Designing a minibinder against a Burkholderia NUDIX protein

The target was a NUDIX domain-containing protein from Burkholderia.

Target sequence: MKERATVLCRRGDRILLVARLNARWVLPGGTPRPGESLRDAARRELLEETGLACGNARYLFRIAGAHKVHHVFLAEIDPDAIARPMSEIAHCAWIDRESVGSLHCSRPTPLVVELAFDWLRQPRLVPGVIDHDVFADIAA

Starting binder: MSEAEKMAAHVIRLMKKLLRILKGSGKISASDFRRAVELFNQLKRMRESGEVNEEEIEKIWREFFRIVMSND

Computed backbone of the complex, before any changes:
Amino acid sequence: MKERATVLCRRGDRILLVARLNARWVLPGGTPRPGESLRDAARRELLEETGLACGNARYLFRIAGAHKVHHVFLAEIDPDAIARPMSEIAHCAWIDRESVGSLHCSRPTPLVVELAFDWLRQPRLVPGVIDHDVFADIAA
Amino acid sequence: MSEAEKMAAHVIRLMKKLLRILKGSGKISASDFRRAVELFNQLKRMRESGEVNEEEIEKIWREFFRIVMSND
């Protein structure tokens, strides 16, 4: 099963979404390179796709779908940093959390956003699919 | 309140939110949506009966989540 580093960039209740030309909106992210940690992949993909640097990508949880595992990281972005579409990305937008469901997104995107905000409010109450015990030392 | 009861209540609220996002969205097949609703109702019935335990909640949630996160 493939591993994906998936990045939630948060400004209050807004999150950053990206899209390739003529494609559905998704969270920034991608597959780790050989020998690259998921955390380093999260930072690299965010920078390559949007120009945003983050000093730390905080691991939240993992979600196993049918064909890949999403490792979701929180990146708190400086309020004055500017996201720019770069590399294969044609569009970047800061989207209100409540508007994500109405946007033309990939199916996992609005679900992952809701799970992430739920996790930030009440960690450890979502069994089995989210296994933060594996990453307890990372959160220190 | 027991840990299993807290977990059931939380998972039910979360399932409800996810189902609302998917309802009528065109992002999920009608059959997959019906199956996800069946799992949601199964957990609600389990809670109403007082027969909640963490293992059964996890089984229901895992299957629900697999359905709603599957790609077409």

All structures and effects on binding were predicted by computer, and none was measured.

The first candidate made two swaps in the binder, K27S and F65N. Loop residue K27 lay against target R107 and hydrogen-bonded to it through the backbone, while F65, in helix 3, touched target I63, L115 and V129. Predicted affinity rose sharply, and this became the parent, the design on which further swaps were made. S27 kept both interactions, as a backbone bond needs no particular side chain. N65 kept only target I63, while binder L18 gained target L115. Removing the ring may have let the helices settle better, but neither swap was tested alone.

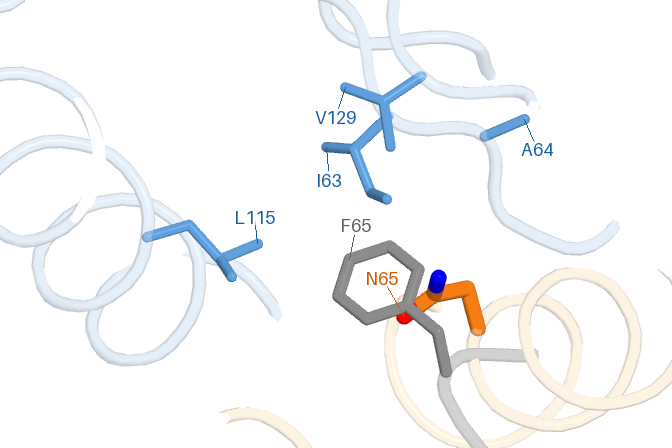
F65N with target I63, A64, L115 and V129, showing the old side chain in gray, the new one in orange and target residues in blue. The close-ups each come from a single predicted structure, whose polar contacts are dashed; only those that persist from model to model count as bonds in the text.

The next candidate combined I28A and V68L. The binder's loop residue I28 rested on target R107, and its helix 3 residue V68 on target L111. The pair scored far below the parent. A28 hardly reached the arginine, although L68 formed a backbone hydrogen bond to it and kept target L111. Either lost packing in the loop or extra bulk in the helix could have been responsible.

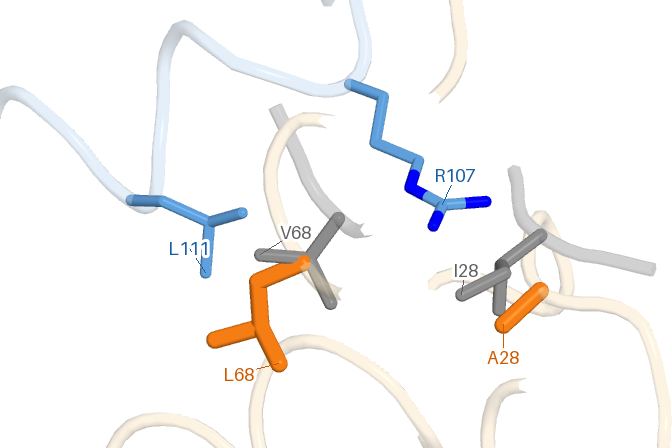
V68L and I28A with target R107 and L111.

L18Y replaced a helix 1 leucine that sat among target L111, E114 and L115. The calculation strongly disfavored it. The tyrosine touched only target L111, hydrogen-bonding to its backbone, and binder I21, L22 and S27 lost contacts too. The ring was probably too large to fit without displacing its neighbors.

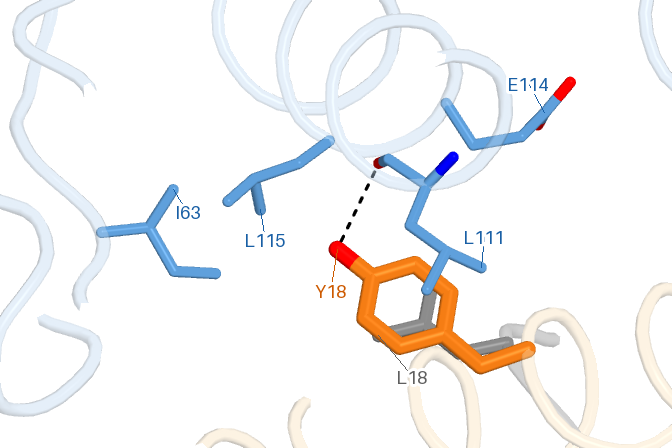
L18Y with target I63, L111, E114 and L115.

R13P was paired with N71L. Binder R13, in helix 1, lay near the similarly charged target R124, and N71, in the tail, grazed target R107 and P108. Predicted affinity fell steeply. P13 had no lasting contact, while L71 reached target H67 and K68. Proline lacks the backbone NH that a helix needs, making it the likelier cause, though it was not tested separately.

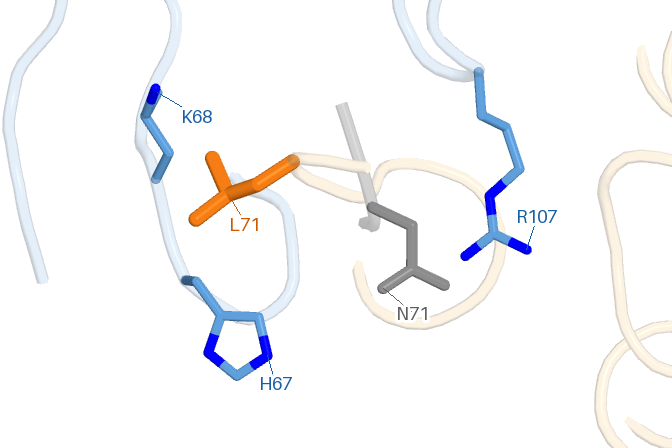
N71L with target H67, K68 and R107.

K17Y changed a helix 1 lysine that formed salt bridges with target E114 and D118, close to target R121. The swap was computed to be highly unfavorable. The tyrosine lay against target P110 and E114, and the binder shifted on the target. The lysine's charge had probably helped to anchor the helix over this acidic patch.

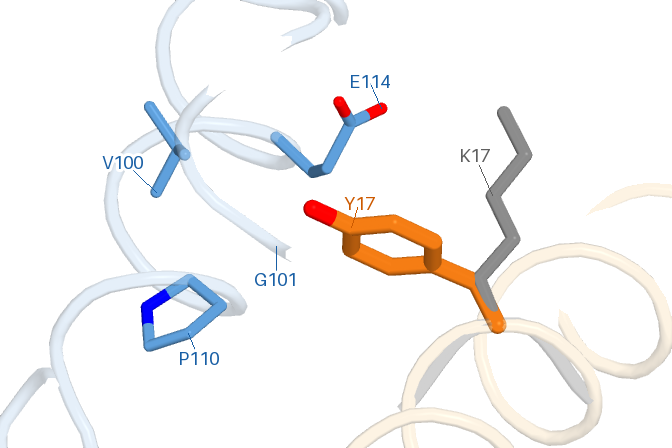
K17Y, with the old binder laid onto the new pose, beside target V100, G101, P110 and E114.

I28V removed one methyl group from the loop residue resting on target R107. This candidate scored far below the parent. Valine still touched the arginine, while binder L18 lost target L115 and binder H10 moved from target R124 to L125. The local contacts did not explain so large an effect.

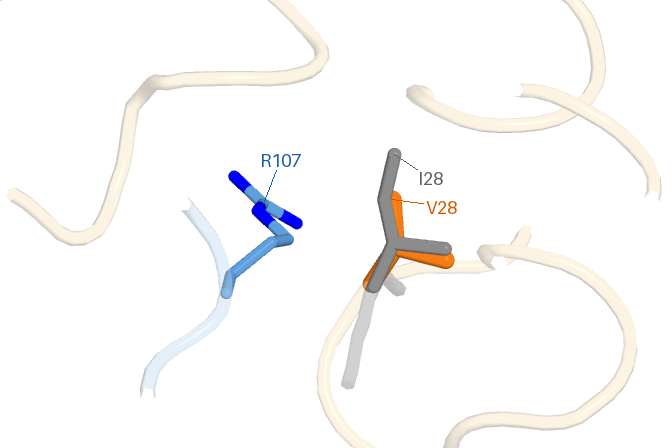
I28V with target R107.

M7L and D72N altered opposite ends of the binder. M7, in helix 1, touched target L125 and P127, and the terminal D72 brushed target R107. Together they were predicted to diminish binding greatly. L7 only skimmed target V126, and N72 had no stable partner. Methionine's reach, aspartate's charge or both may have mattered.

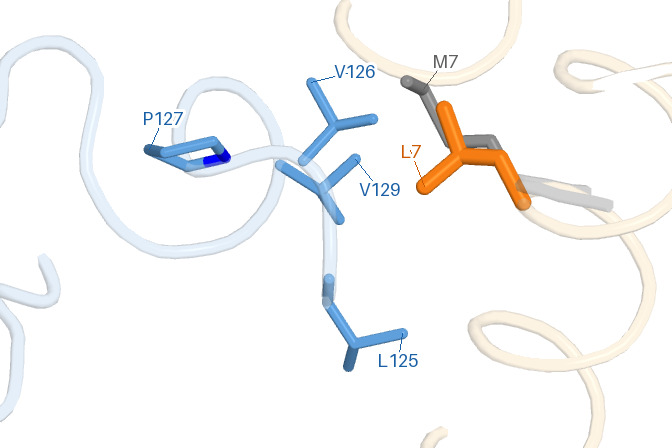
M7L with target L125, V126, P127 and V129.

R66Q replaced a helix 3 arginine lying against target A66. Predicted affinity fell. Glutamine made only glancing contact with target A64, G65 and A66, suggesting that the longer, charged side chain suited this loop better.

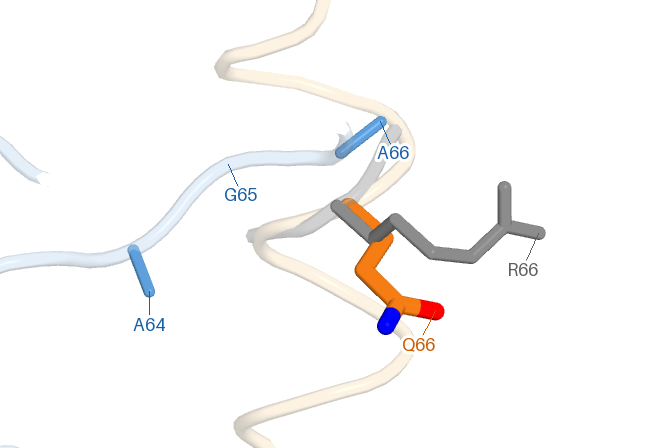
R66Q with target A64, G65 and A66.

Another candidate reversed two charges with R13E and R66D, at the arginines near target R124 and against target A66, respectively. It was strongly disfavored by the calculation. E13 found no steady partner, so no salt bridge replaced the repulsion, and D66 scarcely reached target A66. The weakened loop contact echoed R66Q, though either swap could have contributed.

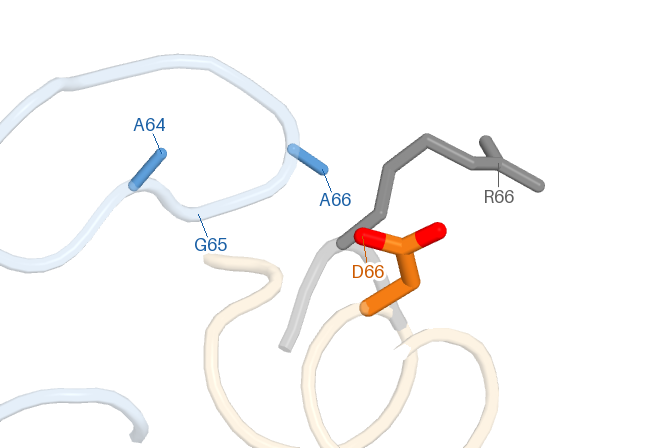
R66D with target A64, G65 and A66.

I28D and R66H changed the binder residues resting on target R107 and A66, respectively. The result was a large drop in predicted affinity. Both contacts survived, and D28 added a salt bridge to the arginine, but helix 1 lost some packing against target L111 and E114. The new charge pair apparently could not offset the combined costs.

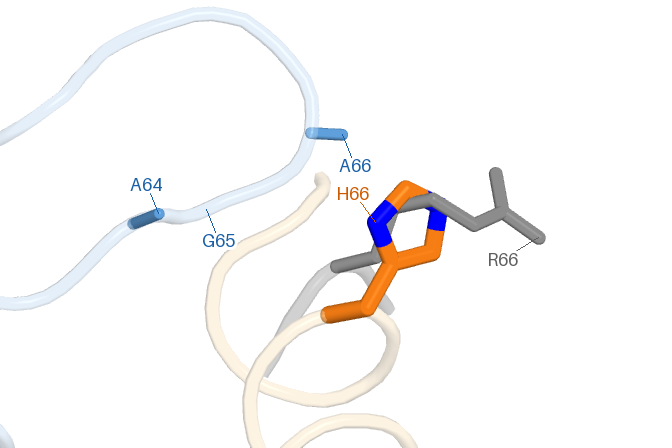
R66H with target A64, G65 and A66.

S70D changed a tail serine that hydrogen-bonded to the backbone of target A66. It was predicted to boost binding, and this candidate became the parent. Aspartate nestled against target G65, A66 and H67, hydrogen-bonded to the backbone of the latter two, and used its own backbone to bond to target R107. Binder D72 also gained a salt bridge with that arginine. A carboxylate can accept hydrogen bonds from neighboring backbone NH groups, which probably secured the tail.

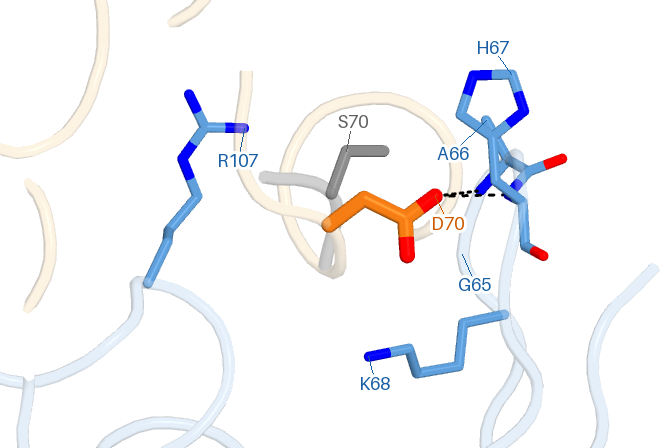
S70D with target G65, A66, H67, K68 and R107.

L18I and L22F came next, both in helix 1. L18 touched target L111, E114 and L115, and L22 touched target R107 and L111. The candidate scored far below the new parent. I18 now met target P110 and L111, F22 met target R107 and P110, and binder L14 lost target L115 and D118. As with L18Y, shape seemed to matter beyond hydrophobicity, although the two swaps were not separated.

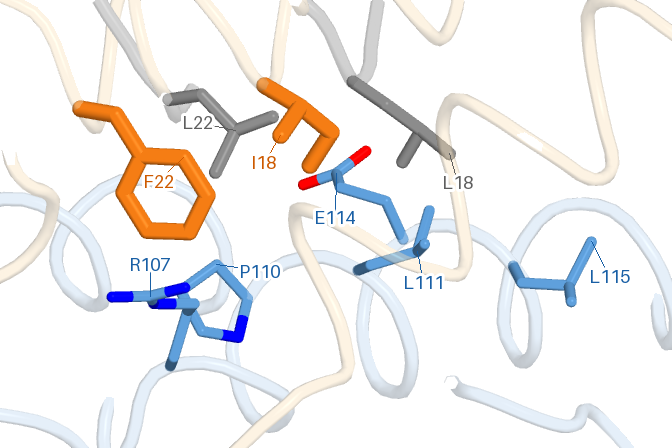
L18I and L22F with target R107, P110, L111, E114 and L115.

L14M was combined with I28H. Binder L14, in helix 1, lay on target L115 and D118, and binder I28 on target R107. The calculation disfavored the pair. Methionine preserved the leucine's contacts, whereas histidine nearly lost the arginine, pointing tentatively to the loop swap.

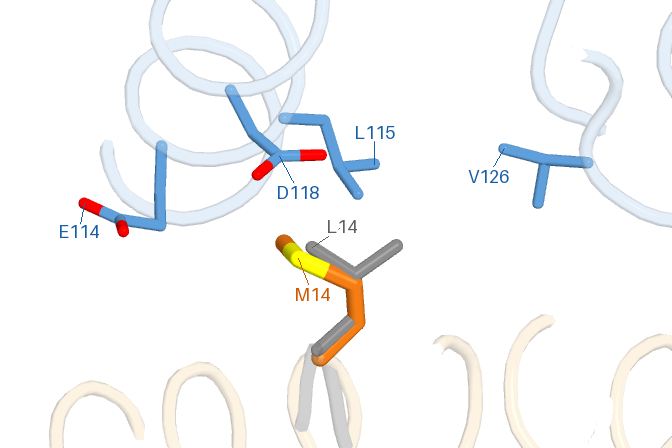
L14M, from the paired swap, with target E114, L115, D118 and V126.

L14M was then made alone, again replacing the leucine on target L115 and D118. Predicted affinity was essentially unchanged, and the parent was retained. Methionine kept both partners and added target E114, while binder L18 lost target L115. The position evidently tolerated a flexible hydrophobic substitute, leaving I28H as the likely cause of the preceding loss.

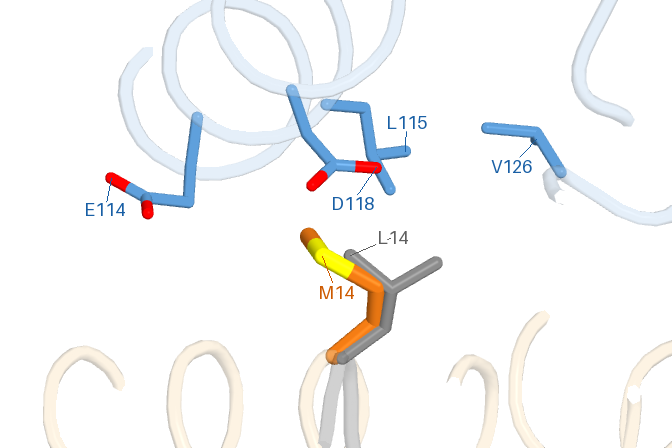
L14M alone with target E114, L115, D118 and V126.

M69Y and D70H altered the junction of helix 3 and the tail. M69 touched target I63, P108 and L111, while D70 held the backbone of target A66 and H67. The combination was computed to be very unfavorable. Y69 added target V112 and a hydrogen bond to the backbone of target L111. However, H70 lost the bonds to the loop, and binder N71 and D72 lost their bonds to target R107. A loosened tail was a plausible cause, though the tyrosine's bulk could not be excluded.

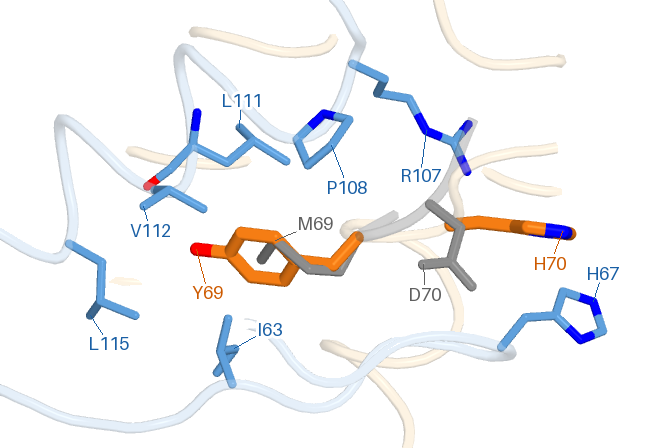
M69Y and D70H with target I63, H67, R107, P108, L111, V112 and L115.

M7F and V68I enlarged the binder residues touching target P127 and L111, respectively. This candidate scored below the parent. Both contacts persisted and I68 also reached target R107, but binder L14 came away from target L115 and D118. Added bulk at either site may have nudged helix 1 out of place.

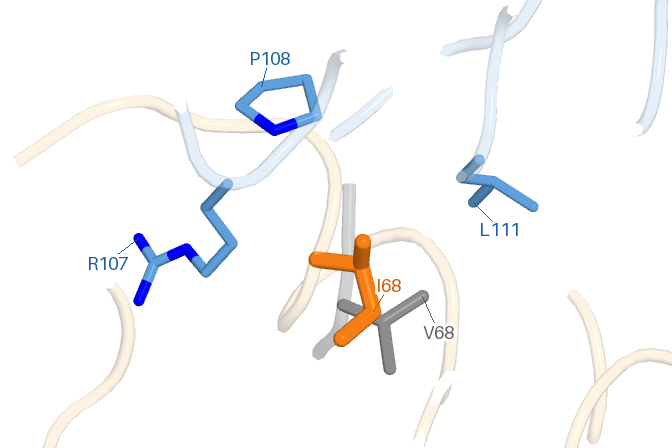
V68I with target R107, P108 and L111.

I57F replaced a helix 3 residue in only faint contact with target P127. Predicted affinity fell sharply. Phenylalanine made no lasting target contact, yet binder L14 lost target D118 and binder L18 lost target E114. The effect was probably indirect, perhaps through altered packing between the binder's own helices.

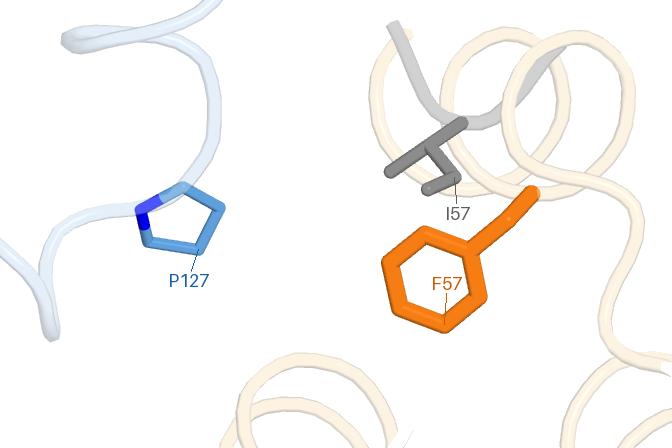
I57F with target P127.

The best design overall carried K27S, F65N and S70D. It scored far above the starting binder, and its interface was predicted with confidence.

Final binder: MSEAEKMAAHVIRLMKKLLRILKGSGSISASDFRRAVELFNQLKRMRESGEVNEEEIEKIWREFNRIVMDND

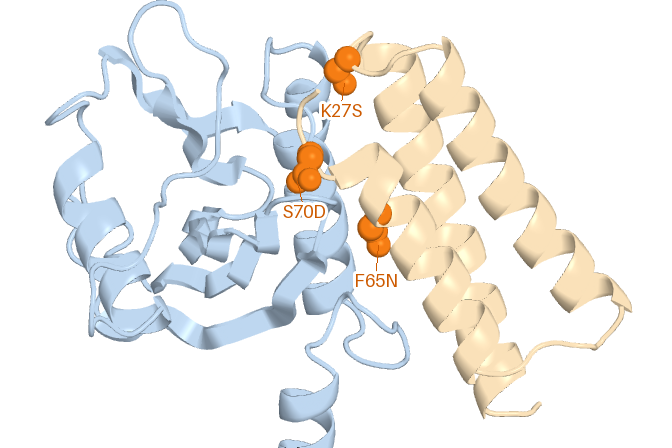
The whole final complex, with the target in pale blue, the binder in pale orange and the side chains that differ from the start as orange spheres.

For this target, the predictions favored aliphatic side chains over its helical patch of P110, L111 and L115. Binder L14, L18, I21 and L22 supplied these from helix 1, with V68 and M69 joining from helix 3, and methionine was tolerated at position 14. Binder M7 and W61 covered target P127, while the small, polar N65, introduced together with S27, lay on target I63. A positive charge at binder position 17 suited the acidic patch at target E114 and D118.

Around target R107, the predictions favored backbone hydrogen bonds from the binder's loop and tail, isoleucine at position 28 and an acidic terminal residue. The target loop from G65 to H67 was best served by aspartate at binder position 70 and arginine at 66. The calculations argued against aromatic rings at binder positions 17, 18 and 57, against replacing I28 and, less directly, against proline in helix 1 or extra bulk at 22 and 68. New contacts repeatedly failed to raise predicted affinity when helix 1 lost packing along the way.